# Designing a nanobody against a BrnT family toxin

The target was a bacterial BrnT family toxin.

Target sequence: MEFEWDETKRLANLRKHGIDFIDIPVVFEGDIVTVEDDRFNYGEQRFVTFGLLQGRVVAIVHTERGESTRIISARKATKYEQRIYFEQISD

Starting nanobody, numbered sequentially along the chain: EVQLVESGGGLVQPGRSLTLSCAASGSFFDLSNMGWYRQAPGKQRELVAAIVGSFIMYADSVKGRFTISRDNAKNSIYLQMNSLRPEDTALYYCARLRGIRGGADYWGQGTQVTVSS

Backbone model:
């Protein structure tokens, strides 16, 4: 499984959210909840994946490009999103 | 003690290829989490490719042109750089990534790649 990113966005995400994109692939090895993100017309289909990073629930925005996943952003989940994540995983 | 030594840089014309090597020395060096970074003069150091466990990662500026690989028998990682462009000109470093905490804890000295007519 391969990942890709825009380096300017990686550095900005690290500065803003304290999450480095290089740590994101390990989240996909755990229990995840993925939803399609169609709030806007992005020109390509986007997804939000929730999963655990270092014991915290994070939200990862990504697209799929062939056999590769493009990481767009990553942040801590809100309290609401965290609750929904644990409800989904427990069943 | 871990030492990382890069080699394979040089001056090449646009459109050509280079292969960079990074040899790790020291006992029990684990190549599971390794990255290639580059830094051009006056610019911020950027991550261009990484191996993180079983995952392969590329910056979109090099995806499809660069290939990172690992040879555990030779205790080395490589960066195959195809279709080189002038904007690929930089000092290239190999580094061991810390993974969970982010960033790198061991760096090589770097090898210069210059892409010019």
């Amino acid at each position: 499984m391969e990942f890709e990113w825009d380096e300017t966005k990686r550095l900005a995400n690290l500065r803003k959210h304290g999450i480095d994109f290089i740590d994101i692939p390990v989240v996909f090895e755990g229990d995840i909840v993925t939803v399609e993100d169609d709030r806007f017309n992005y020109g390509e289909q986007r997804f939000v994946t929730f999963g655990l990073l270092q014991g915290r629930v994070v939200a990862i925005v990504h697209t799929e490009r062939g056999e590769s996943t493009r990481i767009i952003s990553a942040r801590k989940a809100t309290k609401y999103e965290q609750r929904i994540y644990f409800e989904q995983i427990s069943d | 003690e871990v030492q990382l030594v890069e080699s394979g840089g040089g001056l090449v014309q646009p459109g050509r290829s280079l292969t960079l090597s990074c040899a790790a020395s020291g006992s029990f060096f684990d190549l599971s989490n390794m990255g290639w970074y580059r830094q051009a003069p006056g610019k911020q150091r950027e991550l261009v490719a990484a191996i993180v466990g079983s995952f392969i990662m590329y910056a979109d500026s090099v995806k499809g042109r660069f290939t990172i690989s690992r040879d555990n028998a030779k205790n080395s990682i490589y960066l195959q750089m195809n279709s080189l462009r002038p904007e690929d000109t930089a000092l290239y470093y190999c580094a061991r990534l810390r993974g969970i905490r982010g960033g790198a804890d061991y760096w090589g000295q770097g090898t210069q790649v210059t892409v010019s007519s």

All structures here were computed, so every effect on binding is a prediction rather than a measurement.

## CDR2 and CDR3 at the interface

The first replacement was A to W at position 59, in the binder's CDR2, where alanine rested against W5 on a target strand. When it was introduced into the starting design, predicted binding was weakened. The variant could not be placed reliably on the target, so its contacts were unknown, but the large indole probably lacked room where a methyl group had fitted. The starting sequence remained the working design.

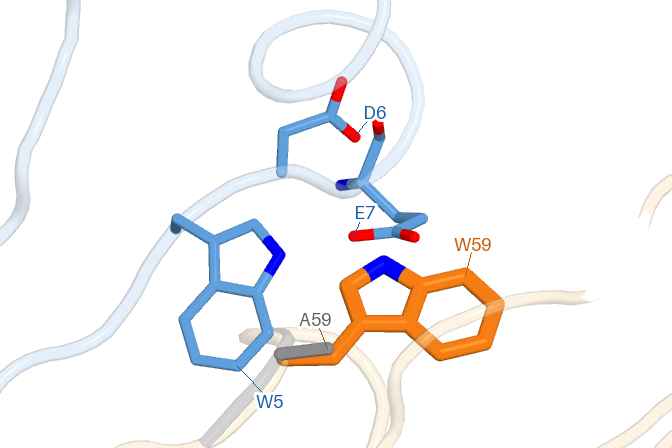
A to W at position 59 near target W5, D6 and E7, with the old side chain gray, the new one orange and target residues blue. Each close-up shows one of several predicted models, with close polar atoms joined by dashes; the text goes by what most predictions agree on, which may be fewer bonds.

In CDR3, G to Y at position 99 replaced a glycine that only grazed target D23. In this variant, the modeled interaction was preserved. The tyrosine brushed target V26, and binder G102 gained a backbone hydrogen bond to D23. The ring apparently found little to settle against, and glycine was kept.

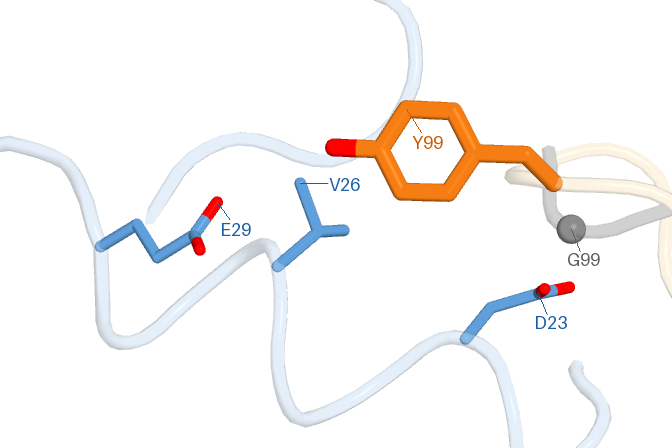
G to Y at position 99, with target D23, V26 and E29.

Next door, I to Y at position 100 changed a residue that lay against target Q54 and made a backbone hydrogen bond to it. This yielded a binder predicted to grip the target more firmly, and it became the working design. The tyrosine itself only skimmed target D23 and Q54, but binder R101 and G102 each gained a backbone hydrogen bond to D23. The benefit may therefore have come from a repositioned loop.

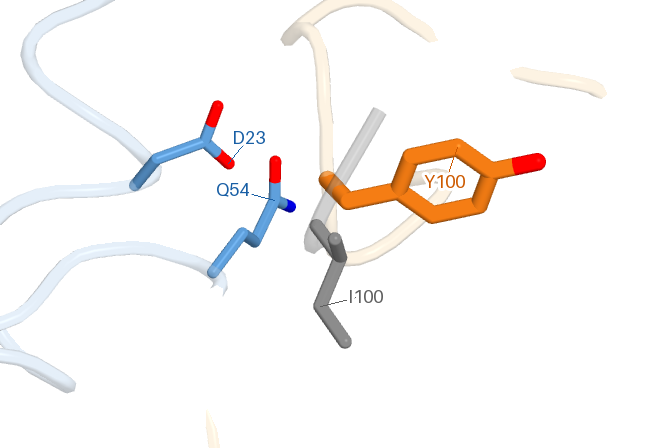
I to Y at position 100, with target D23 and Q54.

Back in CDR2, I to K at position 56 altered a residue that leaned on target E2 and paired its backbone with target F3. The variant was expected to bind as well as the working design. Lysine kept both contacts but formed no salt bridge with E2, while binder R101 lost its bond to target D23. An opposite charge nearby was apparently not enough to help, and isoleucine stayed.

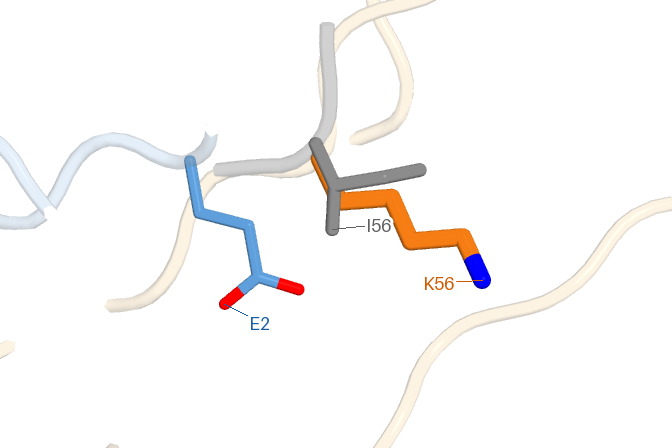
I to K at position 56, beside target E2.

## The surface around target I22 and P25

F to H at position 55 changed a CDR2 ring that sat against target M1, F3, P25 and E29. When it was introduced into the working design, predicted binding was greatly weakened. No dependable bound arrangement emerged. Histidine is smaller and more polar than phenylalanine, and probably covered this largely nonpolar patch poorly. The replacement was dropped.

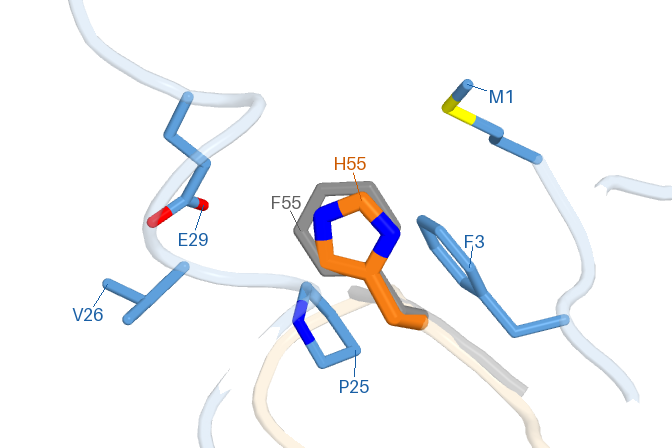
F to H at position 55, laid onto the earlier design's pose, with target M1, F3, P25, V26 and E29.

M to I at position 57, also in CDR2, replaced a methionine nestled among target F3, W5, I22 and P25. In this variant, the computed interaction was much weaker, and methionine was retained. The complex was too uncertain to show contacts. Both residues are hydrophobic, so shape was the likelier cause: methionine is long and flexible, whereas isoleucine is shorter and branches next to the backbone.

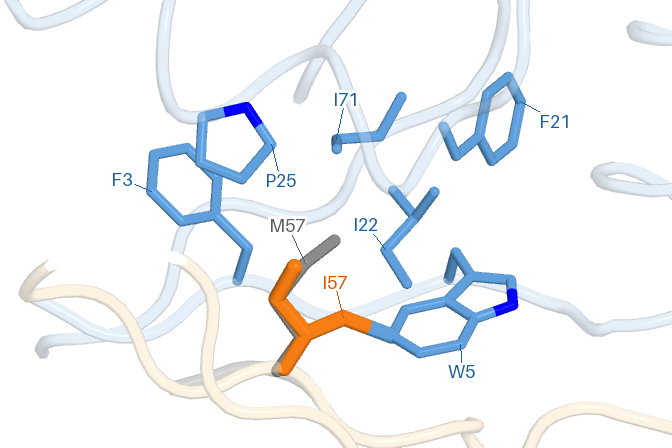
M to I at position 57, with target F3, W5, F21, I22, P25 and I71.

G to I at position 99 returned to the CDR3 glycine, which now lightly touched target D23 and Q54. It yielded a binder with a firmer predicted grip and was carried forward alongside Y100. The isoleucine packed against I22 on a target helix. Binder Y100 gained a backbone hydrogen bond to target D23 and settled against D23 and V26, while binder R101 and G102 gave up their bonds to D23. The new hydrophobic contact probably both buried I22 and helped seat the loop.

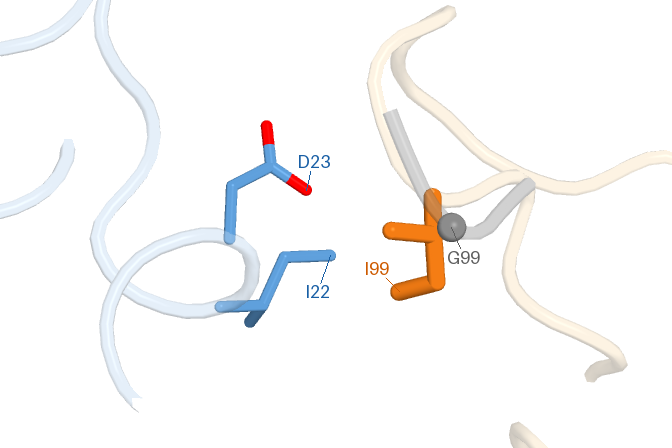
G to I at position 99, with target I22 and D23.

## The strand pairing and the neighboring helical face

Y to M at position 58 changed a CDR2 residue whose backbone was hydrogen bonded to those of target F3 and W5, as between strands of a sheet. The variant was expected to bind about as tightly as the working design and was not adopted. Methionine kept only the F3 bond. Binder Q44 gained contact with target L11, and binder Y100 lost its packing on target D23. The aromatic ring seemed dispensable.

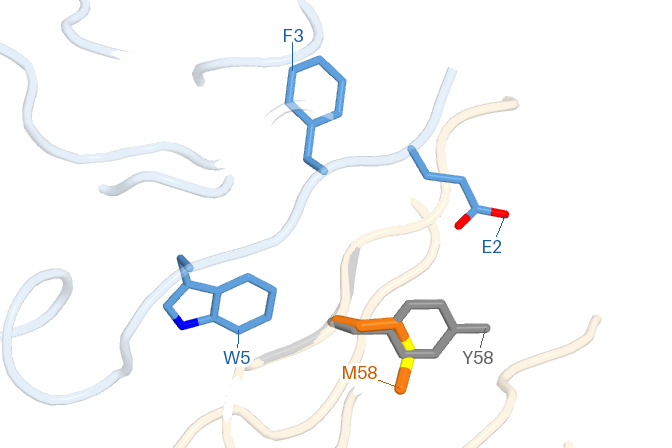
Y to M at position 58, with target E2, F3 and W5.

F to Y at position 55 added a hydroxyl to the ring lying on target M1, F3, P25 and E29. When it was introduced, predicted binding was left essentially unchanged. Tyrosine kept all four contacts and added a hydrogen bond to E29, which perhaps only repaid the cost of taking both polar groups away from water. Phenylalanine stayed.

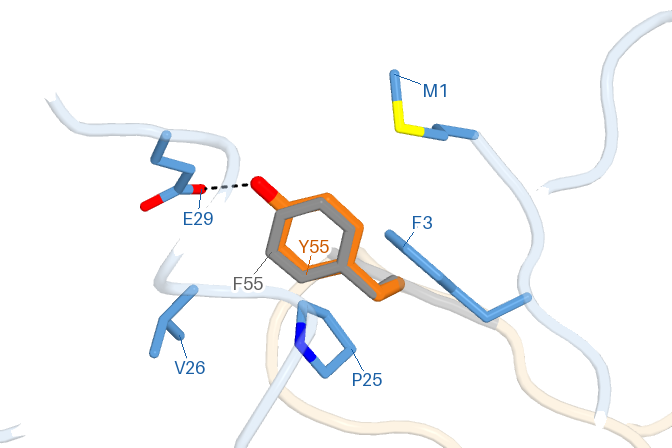
F to Y at position 55, with target M1, F3, P25, V26 and E29.

I to D at position 99 replaced the side chain resting on target I22. In this variant, the modeled interaction was sharply weakened, so isoleucine remained. Aspartate merely grazed target D23. Binder Y100 lost its hydrogen bond to D23 and its packing on target D23 and L53, although binder G102 regained a backbone bond to D23. Losing the hydrophobic contact was the likely cost, possibly compounded by repulsion between the two aspartates.

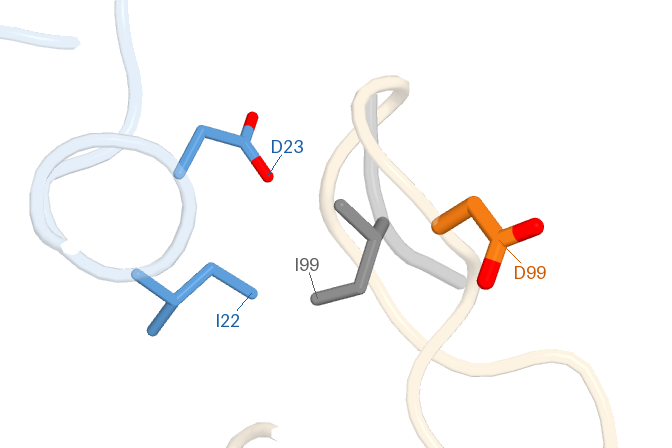
I to D at position 99, with target I22 and D23.

Y to W at position 58 enlarged the residue paired with the backbone of target F3 and W5. This yielded a binder predicted to hold the target less firmly, and it was set aside. Both backbone bonds survived, but binder I56 no longer lay against target E2. The bulkier indole may have disturbed packing along the strand.

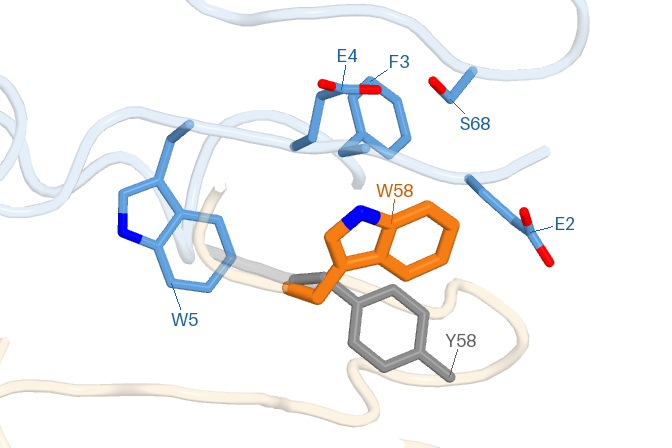
Y to W at position 58, with target E2, F3, E4, W5 and S68.

Y to L at position 58 put an aliphatic side chain on the same backbone link to target F3 and W5. The variant was expected to bind as well as the working design. Leucine preserved both hydrogen bonds, suggesting that this position contributed mainly through its backbone. Tyrosine was kept.

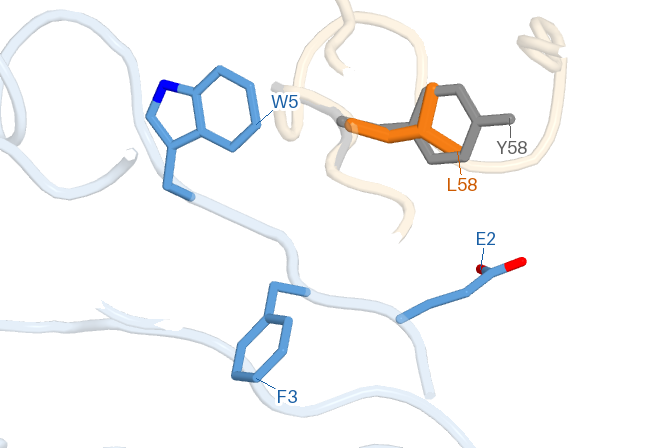
Y to L at position 58, with target E2, F3 and W5.

Y to F at position 58 removed only the hydroxyl from the residue bonded to target F3 and W5. When it was introduced, computed binding hardly changed, and the working design stood. Both backbone bonds again persisted, so the hydroxyl appeared to add little.

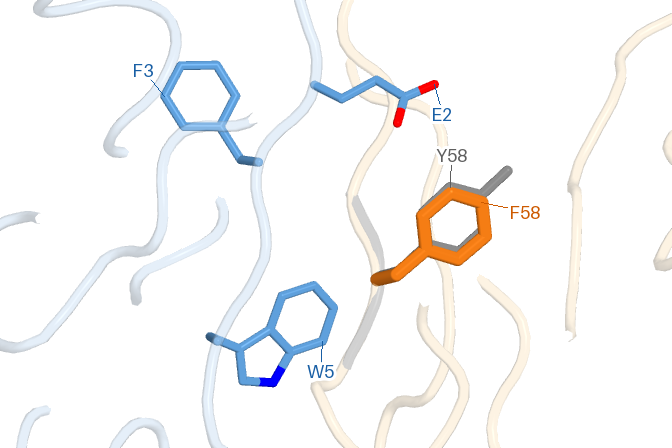
Y to F at position 58, with target E2, F3 and W5.

F to H at position 55 was then tried with binder I99 in place, the phenylalanine still contacting target M1, F3, P25 and E29. In this variant, the predicted interaction was again greatly weakened, and phenylalanine was retained. Once more there was no trustworthy model of the complex. The improved CDR3 apparently could not compensate for a smaller, more polar ring here.

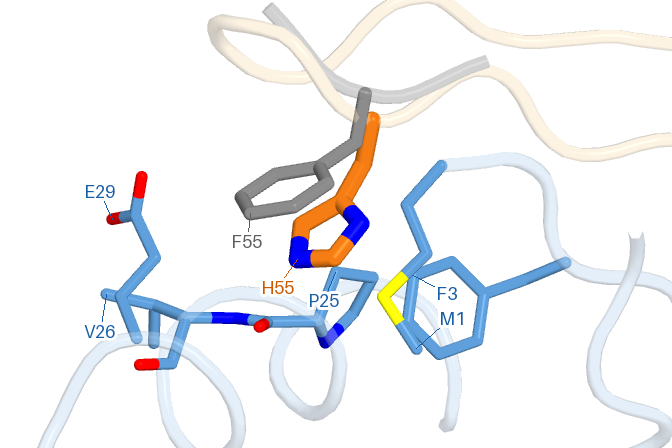
F to H at position 55, laid onto the earlier design's pose, with target M1, F3, P25, V26 and E29.

I to N at position 99 exchanged the partner of target I22 for a neutral amide. It yielded a binder with a far looser predicted grip and was discarded. Asparagine made no lasting contact, and binder Y100 stopped packing on target D23. New backbone hydrogen bonds, from binder Y100 to target Q54 and binder G102 to D23, did not make up for this. Since asparagine and aspartate both fared badly, lost nonpolar packing seemed a better explanation than charge alone.

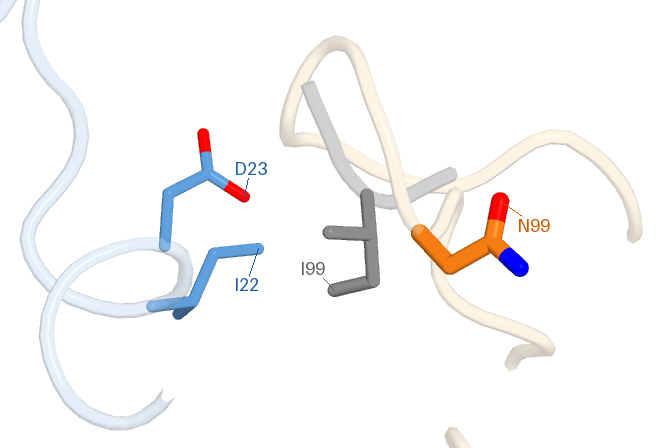
I to N at position 99, with target I22 and D23.

## Along CDR2

S to N at position 54 changed a serine in faint contact with target E29. The variant was expected to bind as tightly as the working design. Asparagine found no consistent partner, and there had probably been little to lose. It was not carried forward.

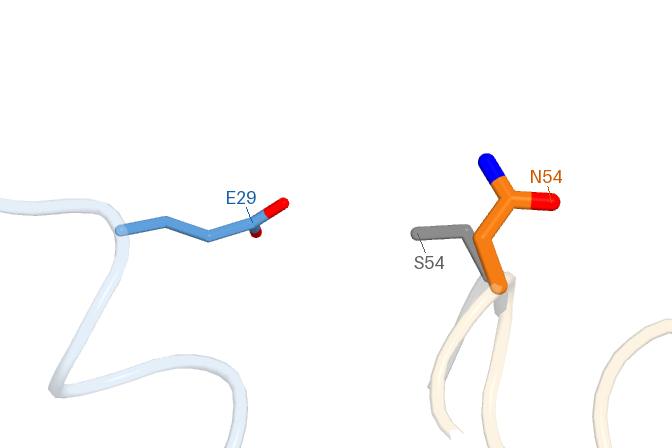
S to N at position 54, beside target E29.

Y to H at position 58 placed a smaller ring on the backbone paired with target F3 and W5. When it was introduced, predicted binding stayed about the same, and tyrosine remained. Histidine kept only the F3 bond, as methionine had. It was probably tolerated here, unlike at position 55, because the side chain had no nonpolar patch to cover.

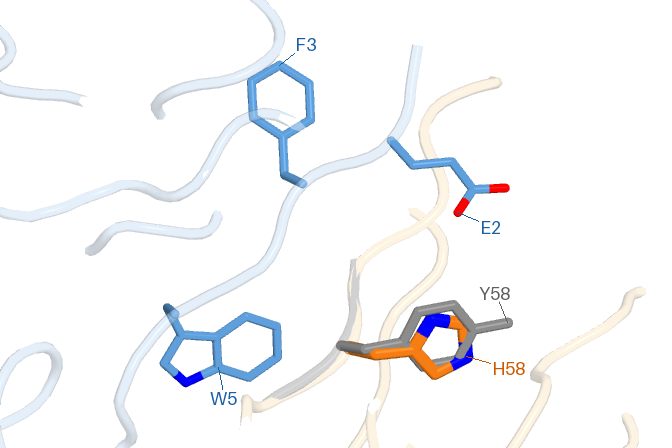
Y to H at position 58, with target E2, F3 and W5.

S to K at position 54 replaced the serine that just reached target E29. In this variant, the modeled interaction was strengthened, and lysine joined the working design. It lay along E29 and formed a salt bridge with it, probably because it had the length and positive charge that serine and asparagine lacked. Binder F55 also traded contact with target M1 for V26, and binder D60 gained packing against target R70.

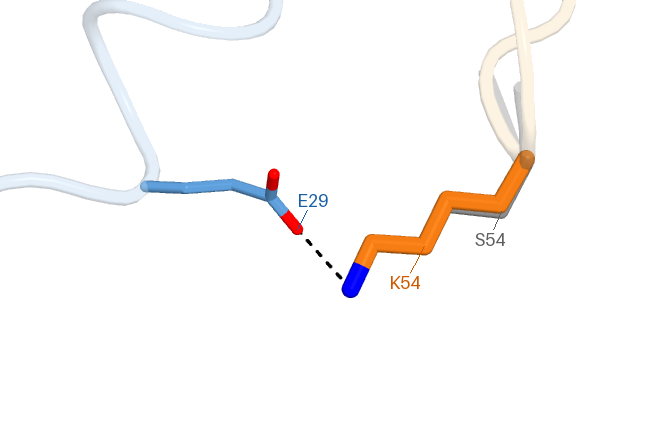
S to K at position 54, beside target E29.

V to I at position 52 added one carbon to a CDR2 valine that brushed target I22. This yielded a binder predicted to grip less firmly, so valine stayed. Isoleucine touched target I22 and V26 only lightly, while binder F55 shifted from target V26 back to M1. The extra bulk may have nudged that ring out of place.

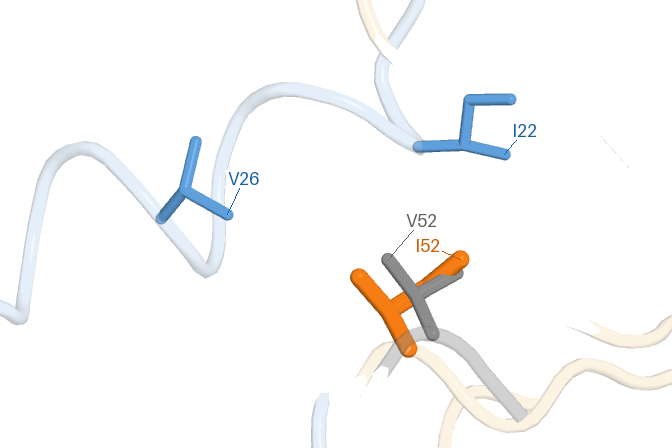
V to I at position 52, with target I22 and V26.

## The interface as a whole

The best design combined S to K at position 54, G to I at position 99 and I to Y at position 100. It was predicted to bind far better than the starting design, and its interface was modeled with confidence.

Final sequence: EVQLVESGGGLVQPGRSLTLSCAASGSFFDLSNMGWYRQAPGKQRELVAAIVGKFIMYADSVKGRFTISRDNAKNSIYLQMNSLRPEDTALYYCARLRIYRGGADYWGQGTQVTVSS

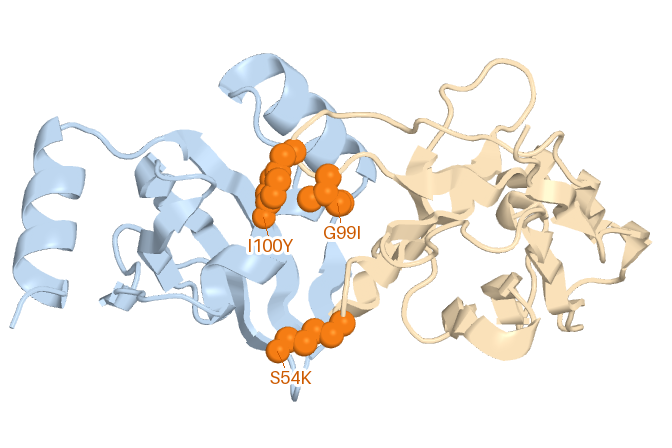
The final complex, with the target pale blue, the binder pale orange and side chains that differ from the start as orange spheres.

The predictions favored a binder that paired its backbone at positions 56, 58 and 60 with target F3 and W5, and covered the adjoining nonpolar surface with phenylalanine or tyrosine at 55 and methionine at 57. Lysine at 54 suited target E29. In CDR3, they favored isoleucine at 99, joining binder L97 on target I22, and tyrosine at 100 against target D23, V26, L53 and Q54. The framework, which was never varied, added packing from E46 and L47 and salt bridges from D60 to target R70 and from K63 to target E2.

Binder position 56 accepted lysine, and 58 accepted methionine, leucine, phenylalanine or histidine, all without predicted gain. The predictions argued against extra bulk in the form of isoleucine at 52 or tryptophan at 58 or 59. They argued most strongly against altering the hydrophobic contacts with histidine at 55, isoleucine at 57, or aspartate or asparagine at 99.